Researcher: The target is a DUF7344 domain-containing protein from Halovivax.

Target sequence: MTQAYPHPTIELTDQRDLTDSERYRLLSSERRRRVLAILANRPGPVSCDELATMLVAEMGGNEATDETHREVTISLHHTHLPMLDDLGVVTYDPTANVVVHESH

Starting binder sequence: NSSLSKSTKKLLKHGLKTLKKAEKILKKIDDSDGDDADAFLSLSKDDRIELKVFLEDFQEYLDIFEDKKSSKSYKKFKNIVKHLKKVIYAAQ

Computed backbone of the complex, before any changes:
């Protein structure tokens, strides 16, 4: 069962790829995983505002304040959606504030 | 450290754009005559919310790039986290 050591083939042409460590850390975030789970069931574009509403709804009852929604929206726009776009798992338009899940 | 991937550069670019937004808000505090706590509490509600969110978000960048601590970008994120903590925690 044990193969020889994995051959460290270095003919990578994907200079756009993140390192394995960066990819792992990007996918470790619970919020980023929740975003992907929400988007996986939605074939069309979702606004950043709609996505924030759905995330805040999962937090439960009285935590759904206007301030919490604003905080989640800011973080999605500046951090989480750009990170997921760089992974290639979503396409985020930061001018229109709209995200689409990448089906591959 | 030889070269950064295109994806890594793009990710750092997004973080540096957010850092510039945080710096504009922090300049309002640095330009004030009061202490940090008074200056922070004098910001608009939107500015206070943004600084608190940006602190958390920059800590994410530090975690993601922990193997690139010598880079100029990492040092910028580390420095702005230190500044944000100083200002925000002074007002607690």
């Amino acid at each position: 069962m044990t193969q020889a050591y994995p051959h460290p083939t270095i003919e990578l042409t994907d200079q756009r790829d993140l390192t394995d460590s960066e990819r792992y850390r990007l996918l470790s975030s619970e919020r980023r995983r929740r975003v992907l789970a929400i988007l996986a069931n939605r074939p069309g574009p979702v606004s950043c505002d709609e996505l924030a509403t759905m995330l805040v709804a999962e937090m439960g009852g009285n935590e759904a304040t206007d301030e919490t929604h604003r905080e989640v929206t800011i973080s999605l726009h500046h951090t989480h959606l750009p990170m997921l776009d760089d992974l290639g798992v979503v396409t985020y338009d930061p001018t229109a504030n709209v995200v689409v899940h990448e089906s591959h | 450290n030889s070269s950064l991937s295109k994806s890594t550069k793009k990710l750092l670019k997004h973080g540096l754009k957010t850092l510039k937004k945080a710096e504009k808000i922090l300049k309002k505090i640095d330009d004030s005559d009061g202490d940090d706590a008074d200056a922070f509490l004098s910001l608009s509600k939107d500015d206070r919310i943004e600084l608190k969110v940006f602190l958390e978000d920059f800590q994410e960048y530090l975690d993601i790039f922990e193997d690139k601590k010598s880079s100029k970008s990492y040092k910028k994120f580390k420095n702005i986290v230190k500044h944000l903590k100083k200002v925000i925690y002074a007002a607690q």

Modeller: All structures and outcomes here come from computation, not from experiment.

Researcher: After mutating the binder's threonine 18 to valine and lysine 21 to glutamate, does predicted binding go down?

Modeller: Yes, it goes down. Both original residues, in helix 1, rest against target His78. Val18 keeps that contact and Glu21 loses it, which may be the cost, though neither mutation is tested alone. The starting design remains the template, the best so far.

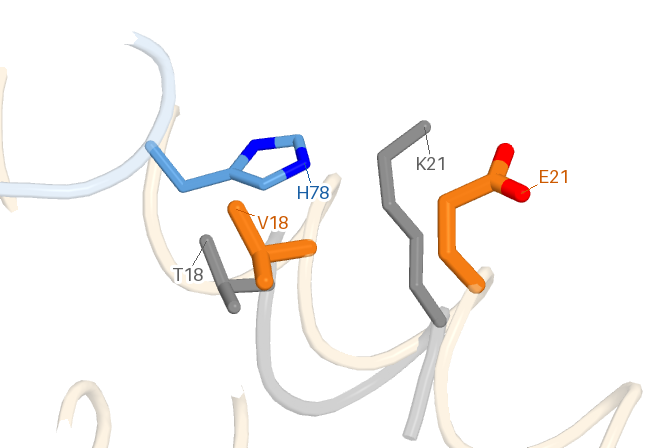
Threonine 18 to valine and lysine 21 to glutamate beside His78, with old side chains gray, new ones orange and target residues blue. Each close-up shows one of several predicted models, with close polar atoms joined by dashes; the text counts only contacts that most of the models share.

Researcher: Is predicted binding preserved, improved or reduced following leucine 11 to glutamate with valine 53 to arginine?

Modeller: Greatly reduced, with no reliable placement of the binder. Leu11 lies against target Leu26 and Met83, and Val53, in helix 3, against target Glu71, Ile74 and Ser75. Putting charges into these partly greasy sites is probably costly.

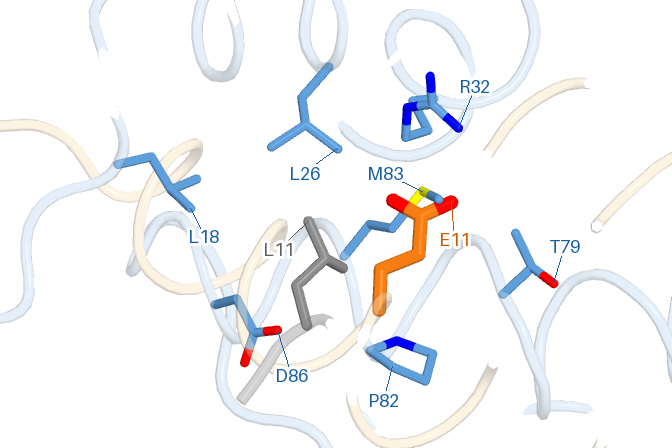
Leucine 11 to glutamate, overlaid on the template's pose, near target Leu26, Met83 and Asp86.

Researcher: With histidine 14 to asparagine and asparagine 79 to lysine, would the modelled binder lose grip?

Modeller: No, its predicted grip stays about the same. Asn14 touches target Pro82 as His14 does, and binder position 79, in helix 4, has no lasting target contact either way. The template is unchanged.

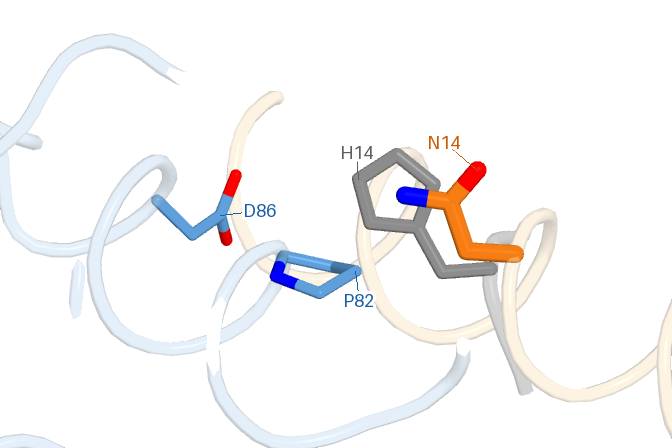
Histidine 14 to asparagine near target Pro82 and Asp86.

Researcher: Which way does predicted affinity move with glutamate 60 to lysine and tyrosine 61 to glutamine?

Modeller: Steeply downward, and the docking becomes uncertain. In helix 3, Glu60 forms a salt bridge with target Arg32 and Tyr61 covers target Met83. Lysine would face a like charge and glutamine offers less nonpolar surface, so either could be responsible.

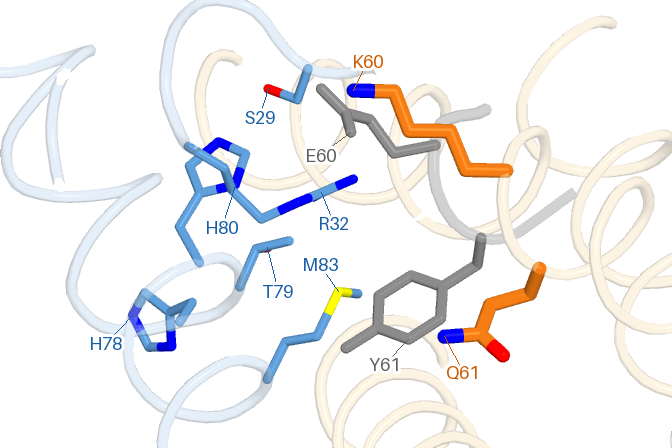
Glutamate 60 to lysine and tyrosine 61 to glutamine near target Arg32 and Met83.

Researcher: Going by the predictions, can I make leucine 11 to histidine without losing binding?

Modeller: No, binding is expected to drop sharply. No dependable complex emerges. This mutation stands alone, and it suggests that a flat, polar ring cannot replace leucine against the target's nonpolar Leu26 and Met83.

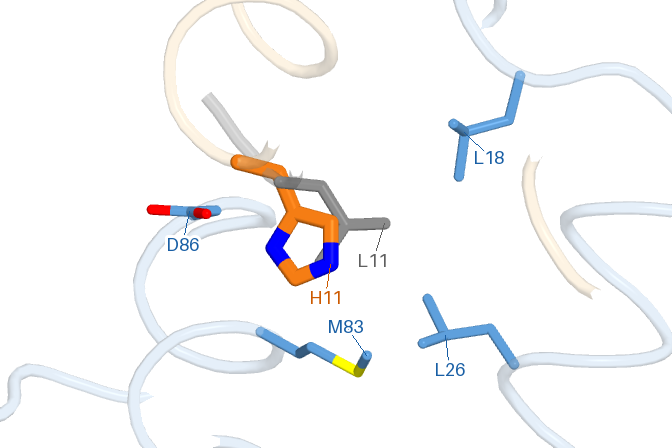
Leucine 11 to histidine near target Leu18, Leu26, Met83 and Asp86.

Researcher: In what direction, if any, would aspartate 67 to phenylalanine move computed binding?

Modeller: Far downward. Asp67, in the loop after helix 3, sits near the like charge of target Glu22, so removing it looks attractive. But Phe67 only grazes target Arg25, while binder Phe65 loses its contact with Glu22 and binder Lys68 its salt bridge to it. The loop may be disturbed.

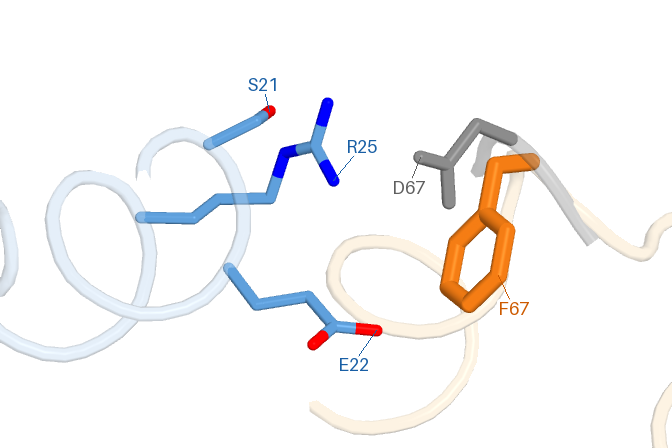
Aspartate 67 to phenylalanine near target Ser21, Glu22 and Arg25.

Researcher: After leucine 11 to glutamine, does predicted binding fall?

Modeller: Yes, a long way, and the binder has no settled position. Glutamine is close to leucine in size, so its polar amide is the likely problem beside target Leu26 and Met83.

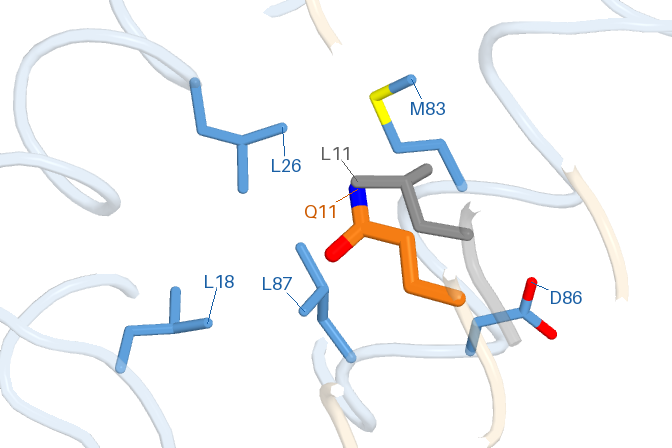
Leucine 11 to glutamine near target Leu26, Met83 and Leu87.

Researcher: How does modelled binding fare following glutamate 60 to arginine with isoleucine 64 to leucine?

Modeller: It is much reduced, with no trustworthy arrangement of the pair. Arg60 would put a positive charge by target Arg32. Ile64 nestles against target Glu22, Leu26 and Met83, where leucine might fit differently, but its share cannot be separated.

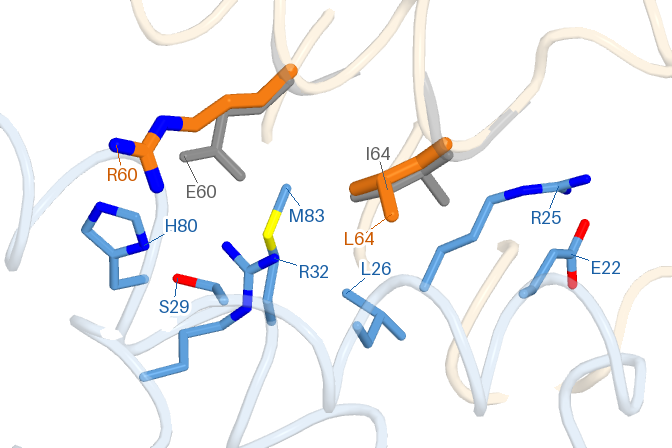
Glutamate 60 to arginine and isoleucine 64 to leucine, overlaid on the template's pose, near target Leu26, Arg32 and Met83.

Researcher: Would phenylalanine 54 to isoleucine loosen the predicted grip?

Modeller: Yes, greatly, leaving the binder's placement in doubt. Phe54, in helix 3, lies against target Ile74 and His78. Isoleucine is also hydrophobic, so the ring's reach or flat shape seems to matter.

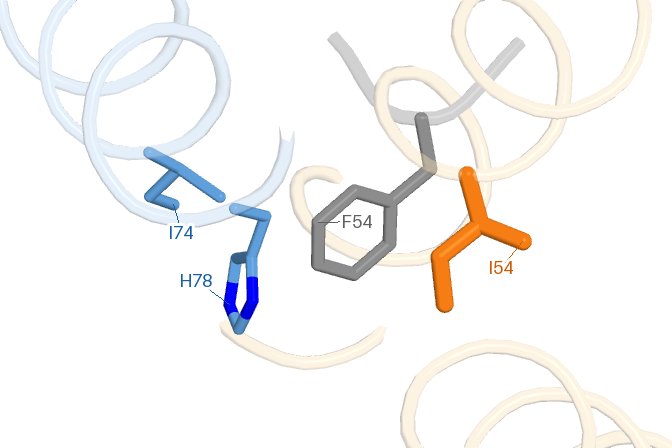
Phenylalanine 54 to isoleucine beside target Ile74 and His78.

Researcher: Where does computed affinity go with glutamate 60 to isoleucine?

Modeller: Far down. Ile60 finds target Met83 but gives up the salt bridge to target Arg32. The loss occurs without introducing a positive charge, which suggests that the acid itself is valuable.

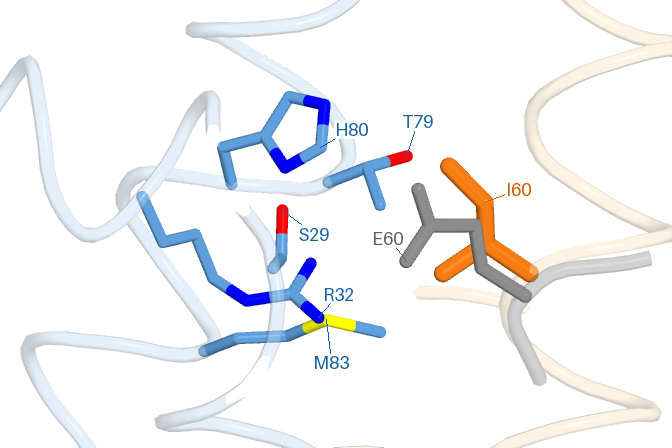
Glutamate 60 to isoleucine near target Arg32, Thr79 and Met83.

Researcher: Can I combine lysine 10 to arginine with glutamate 60 to lysine and expect binding to hold?

Modeller: No, predicted binding drops heavily, and no convincing complex forms. Lys10, in helix 1, pairs with target Asp85 and Asp86, and arginine keeps its charge. The reversal opposite target Arg32 is the likelier cause.

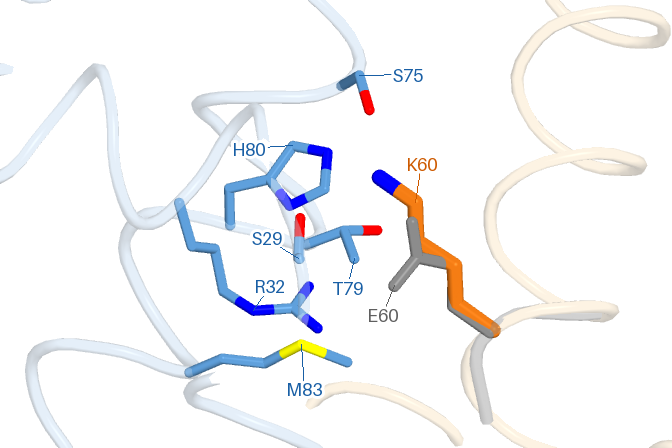
Glutamate 60 to lysine, overlaid on the template's pose, near target Ser29, Arg32 and His80.

Researcher: Would lysine 21 to arginine with aspartate 63 to leucine shift predicted binding?

Modeller: It stays roughly put. Arg21 only brushes target His78, where Lys21 rests against it. Asp63, in helix 3, hardly meets target Arg25, whereas Leu63 hydrogen-bonds to it through the backbone. Binder Asp46 loses its salt bridge to target Arg70, and binder Phe65 leaves target Glu22. The starting design is still the template.

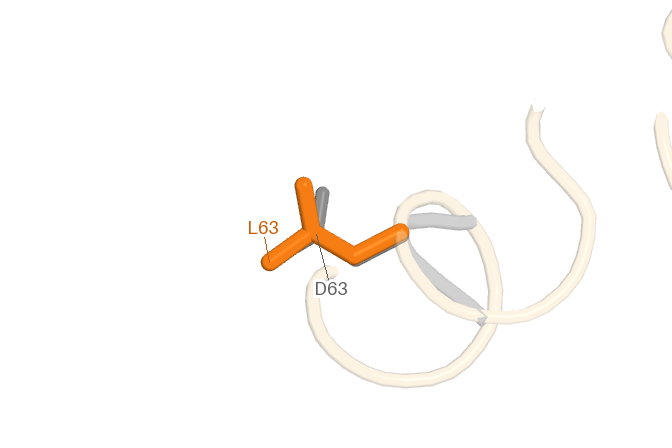
Aspartate 63 to leucine, with no target residue near enough to draw.

Researcher: After threonine 8 to methionine and histidine 14 to asparagine, does predicted binding go down?

Modeller: No, it goes up, and this design becomes the template. In helix 1, Met8 gives up threonine's hydrogen bond to target Glu22 but still touches it and reaches target Leu18. Asn14 stays on target Pro82 and adds a hydrogen bond to the backbone of target His78. Binder Glu60 and Ile64 gain contact with target Thr79 and Arg25 respectively, while binder Phe65 and Lys68 let go of Glu22. The earlier design with Asn14 stays level, which hints at Met8 or the combination without proving either.

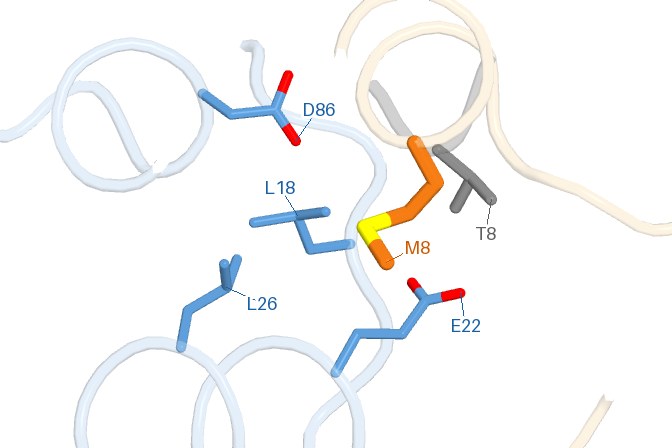
Threonine 8 to methionine near target Leu18, Glu22 and Leu26.

Researcher: Is modelled binding preserved, improved or reduced following asparagine 14 to methionine with isoleucine 49 to asparagine?

Modeller: Strongly reduced, and the docking is unreliable. Methionine cannot make Asn14's hydrogen bond to the target backbone. Ile49, in helix 3, lies along target Glu67, Arg70 and Glu71, probably on their carbon stems, which polar asparagine would suit less. Either loss could matter.

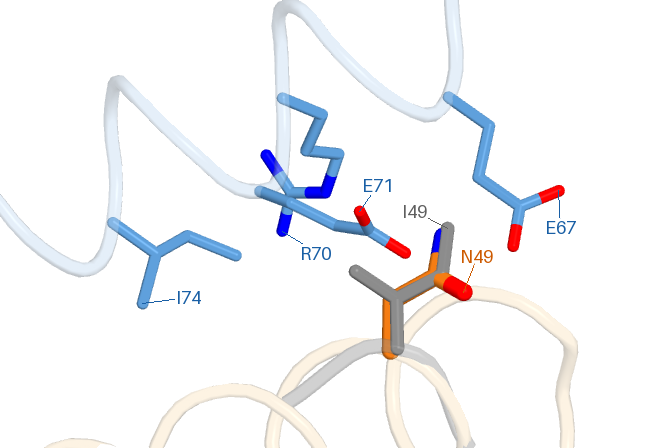
Isoleucine 49 to asparagine, overlaid on the template's pose, near target Glu67, Arg70, Glu71 and Ile74.

Researcher: With leucine 11 to isoleucine, would the binder lose grip in the model?

Modeller: No, its predicted grip tightens, making this the new template. Leu11 touches target Pro82, Met83 and Asp86 at this stage. Ile11 keeps the latter two and trades Pro82 for target Leu26 and Leu87. It stays nonpolar, unlike histidine and glutamine, and its branching seems to fit this patch better. The gain comes despite binder Lys10 losing its salt bridge to target Asp85, binder Asn14 leaving Pro82, and binder Thr18 losing a hydrogen bond to target His78.

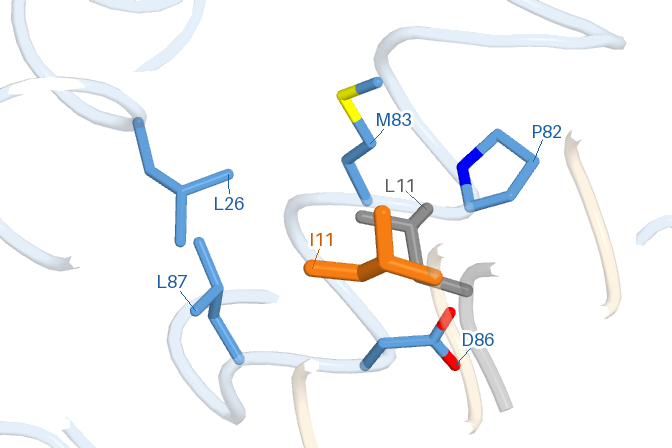
Leucine 11 to isoleucine among target Leu26, Pro82, Met83, Asp86 and Leu87.

Researcher: Which direction does predicted affinity take with leucine 4 to lysine and glutamate 60 to arginine?

Modeller: Sharply downward, with no clear binding arrangement. Leu4, in the opening loop, has no regular target contact, so suspicion falls on replacing Glu60's salt bridge to target Arg32 with repulsion.

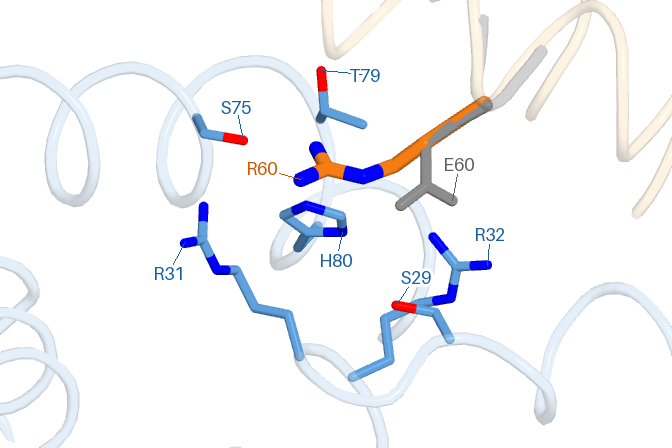
Glutamate 60 to arginine, overlaid on the template's pose, near target Arg31 and Arg32.

Researcher: Can I make isoleucine 11 to valine with aspartate 57 to histidine without a predicted loss?

Modeller: No, binding is expected to fall a great deal. The shorter Val11 keeps target Met83 and Leu87 but misses Leu26 and Asp86. In helix 3, Asp57 hydrogen-bonds to target Ser75 and Thr79, while His57 holds only Thr79. Binder Asn14 and Lys21 also lose their contacts with target His78, and new hydrogen bonds elsewhere evidently do not compensate. Neither mutation can be blamed alone.

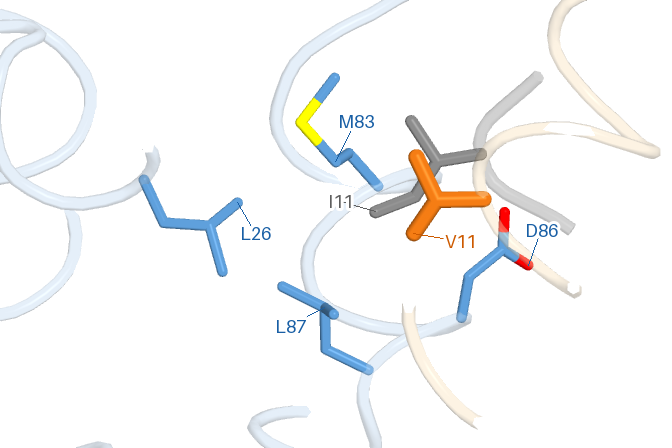
Isoleucine 11 to valine near target Leu26, Met83, Asp86 and Leu87.

Researcher: In what direction, if any, would serine 7 to threonine with methionine 8 to glutamine move computed binding?

Modeller: Upward, and the template takes both mutations. Ser7 hydrogen-bonds to the backbone of target Asp86, whereas Thr7 bonds to target Asp17 through side chain and backbone and leans on target Leu18. Gln8 gives up methionine's contact with Leu18 but hydrogen-bonds to target Glu22. Binder Lys10 and Asn14 gain polar links to Asp86, although Asn14 loses its bond to target His78 and binder Ile11 leaves target Met83 and Leu87. The pair plausibly anchors the start of helix 1 better.

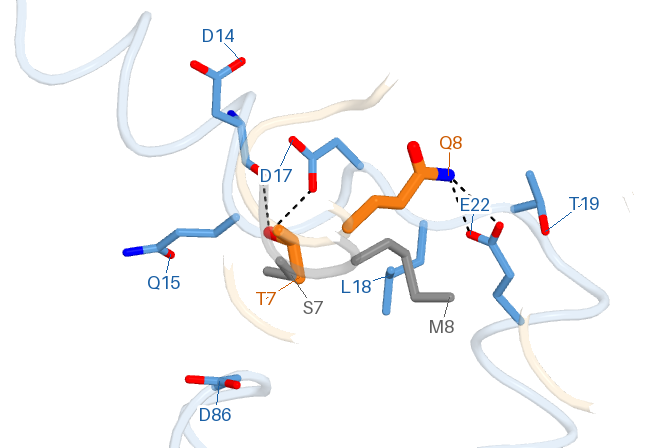
Serine 7 to threonine and methionine 8 to glutamine near target Asp17, Leu18, Glu22 and Asp86.

Researcher: After glutamine 8 to methionine and glutamate 50 to tyrosine, does predicted binding drop?

Modeller: No, it stays about level, so the template is kept. Met8 exchanges the hydrogen bond to target Glu22 for contact with target Leu18. In helix 3, Tyr50 lacks Glu50's salt bridge to target Arg70, but keeps target Ile74 and reaches target His78. Added nonpolar contact may offset the lost polar bonds.

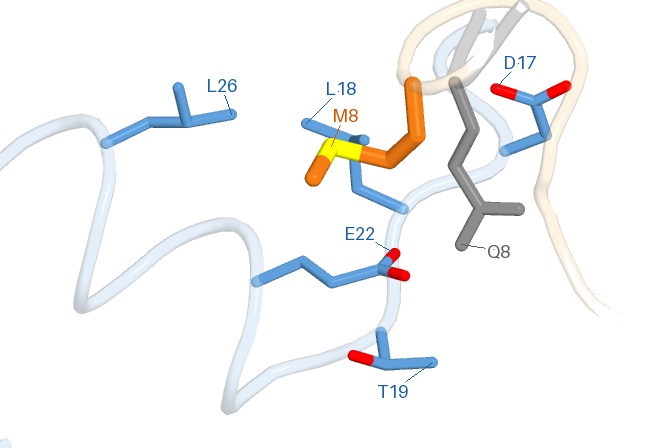
Glutamine 8 to methionine near target Asp17, Leu18 and Glu22.

Researcher: Which design is best overall?

Modeller: The one carrying Thr7, Gln8, Ile11 and Asn14, all in helix 1. It is predicted to bind far better than the start, with a confidently modelled interface.

Final binder sequence: NSSLSKTQKKILKNGLKTLKKAEKILKKIDDSDGDDADAFLSLSKDDRIELKVFLEDFQEYLDIFEDKKSSKSYKKFKNIVKHLKKVIYAAQ

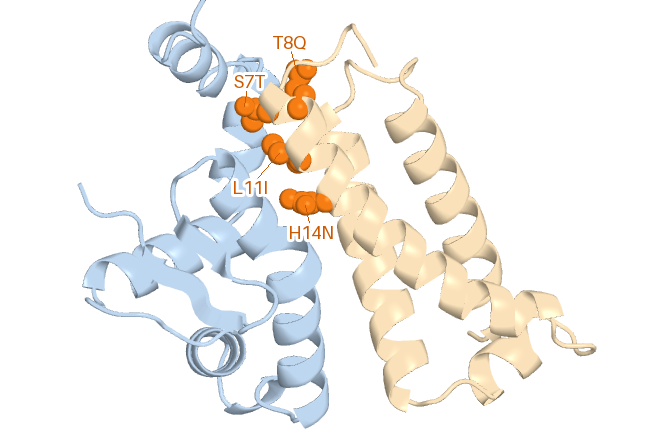
The final complex, with the target pale blue, the binder pale orange and side chains that differ from the start as orange spheres.

Researcher: What does this target want from a binder?

Modeller: The predictions favor an interface carried by helices 1 and 3. The clearest preferences, from single mutations, are an aliphatic residue at binder position 11 by target Leu26, ideally isoleucine, phenylalanine at 54 against target Ile74 and His78, and glutamate at 60 opposite target Arg32.

On the less direct evidence of paired mutations, they favor binder Thr7, Gln8 and Asn14 hydrogen-bonding to target Asp17, Glu22 and Asp86 respectively, though methionine also serves at 8. They also support keeping nonpolar surface at binder positions 49, 53, 61 and 64, and aspartate at 57 for target Ser75 and Thr79.

They argue against polar residues at binder position 11, trading the ring at 54 for isoleucine, removing or reversing the charge at 60, and putting phenylalanine at 67, even though the aspartate there sits near a like charge.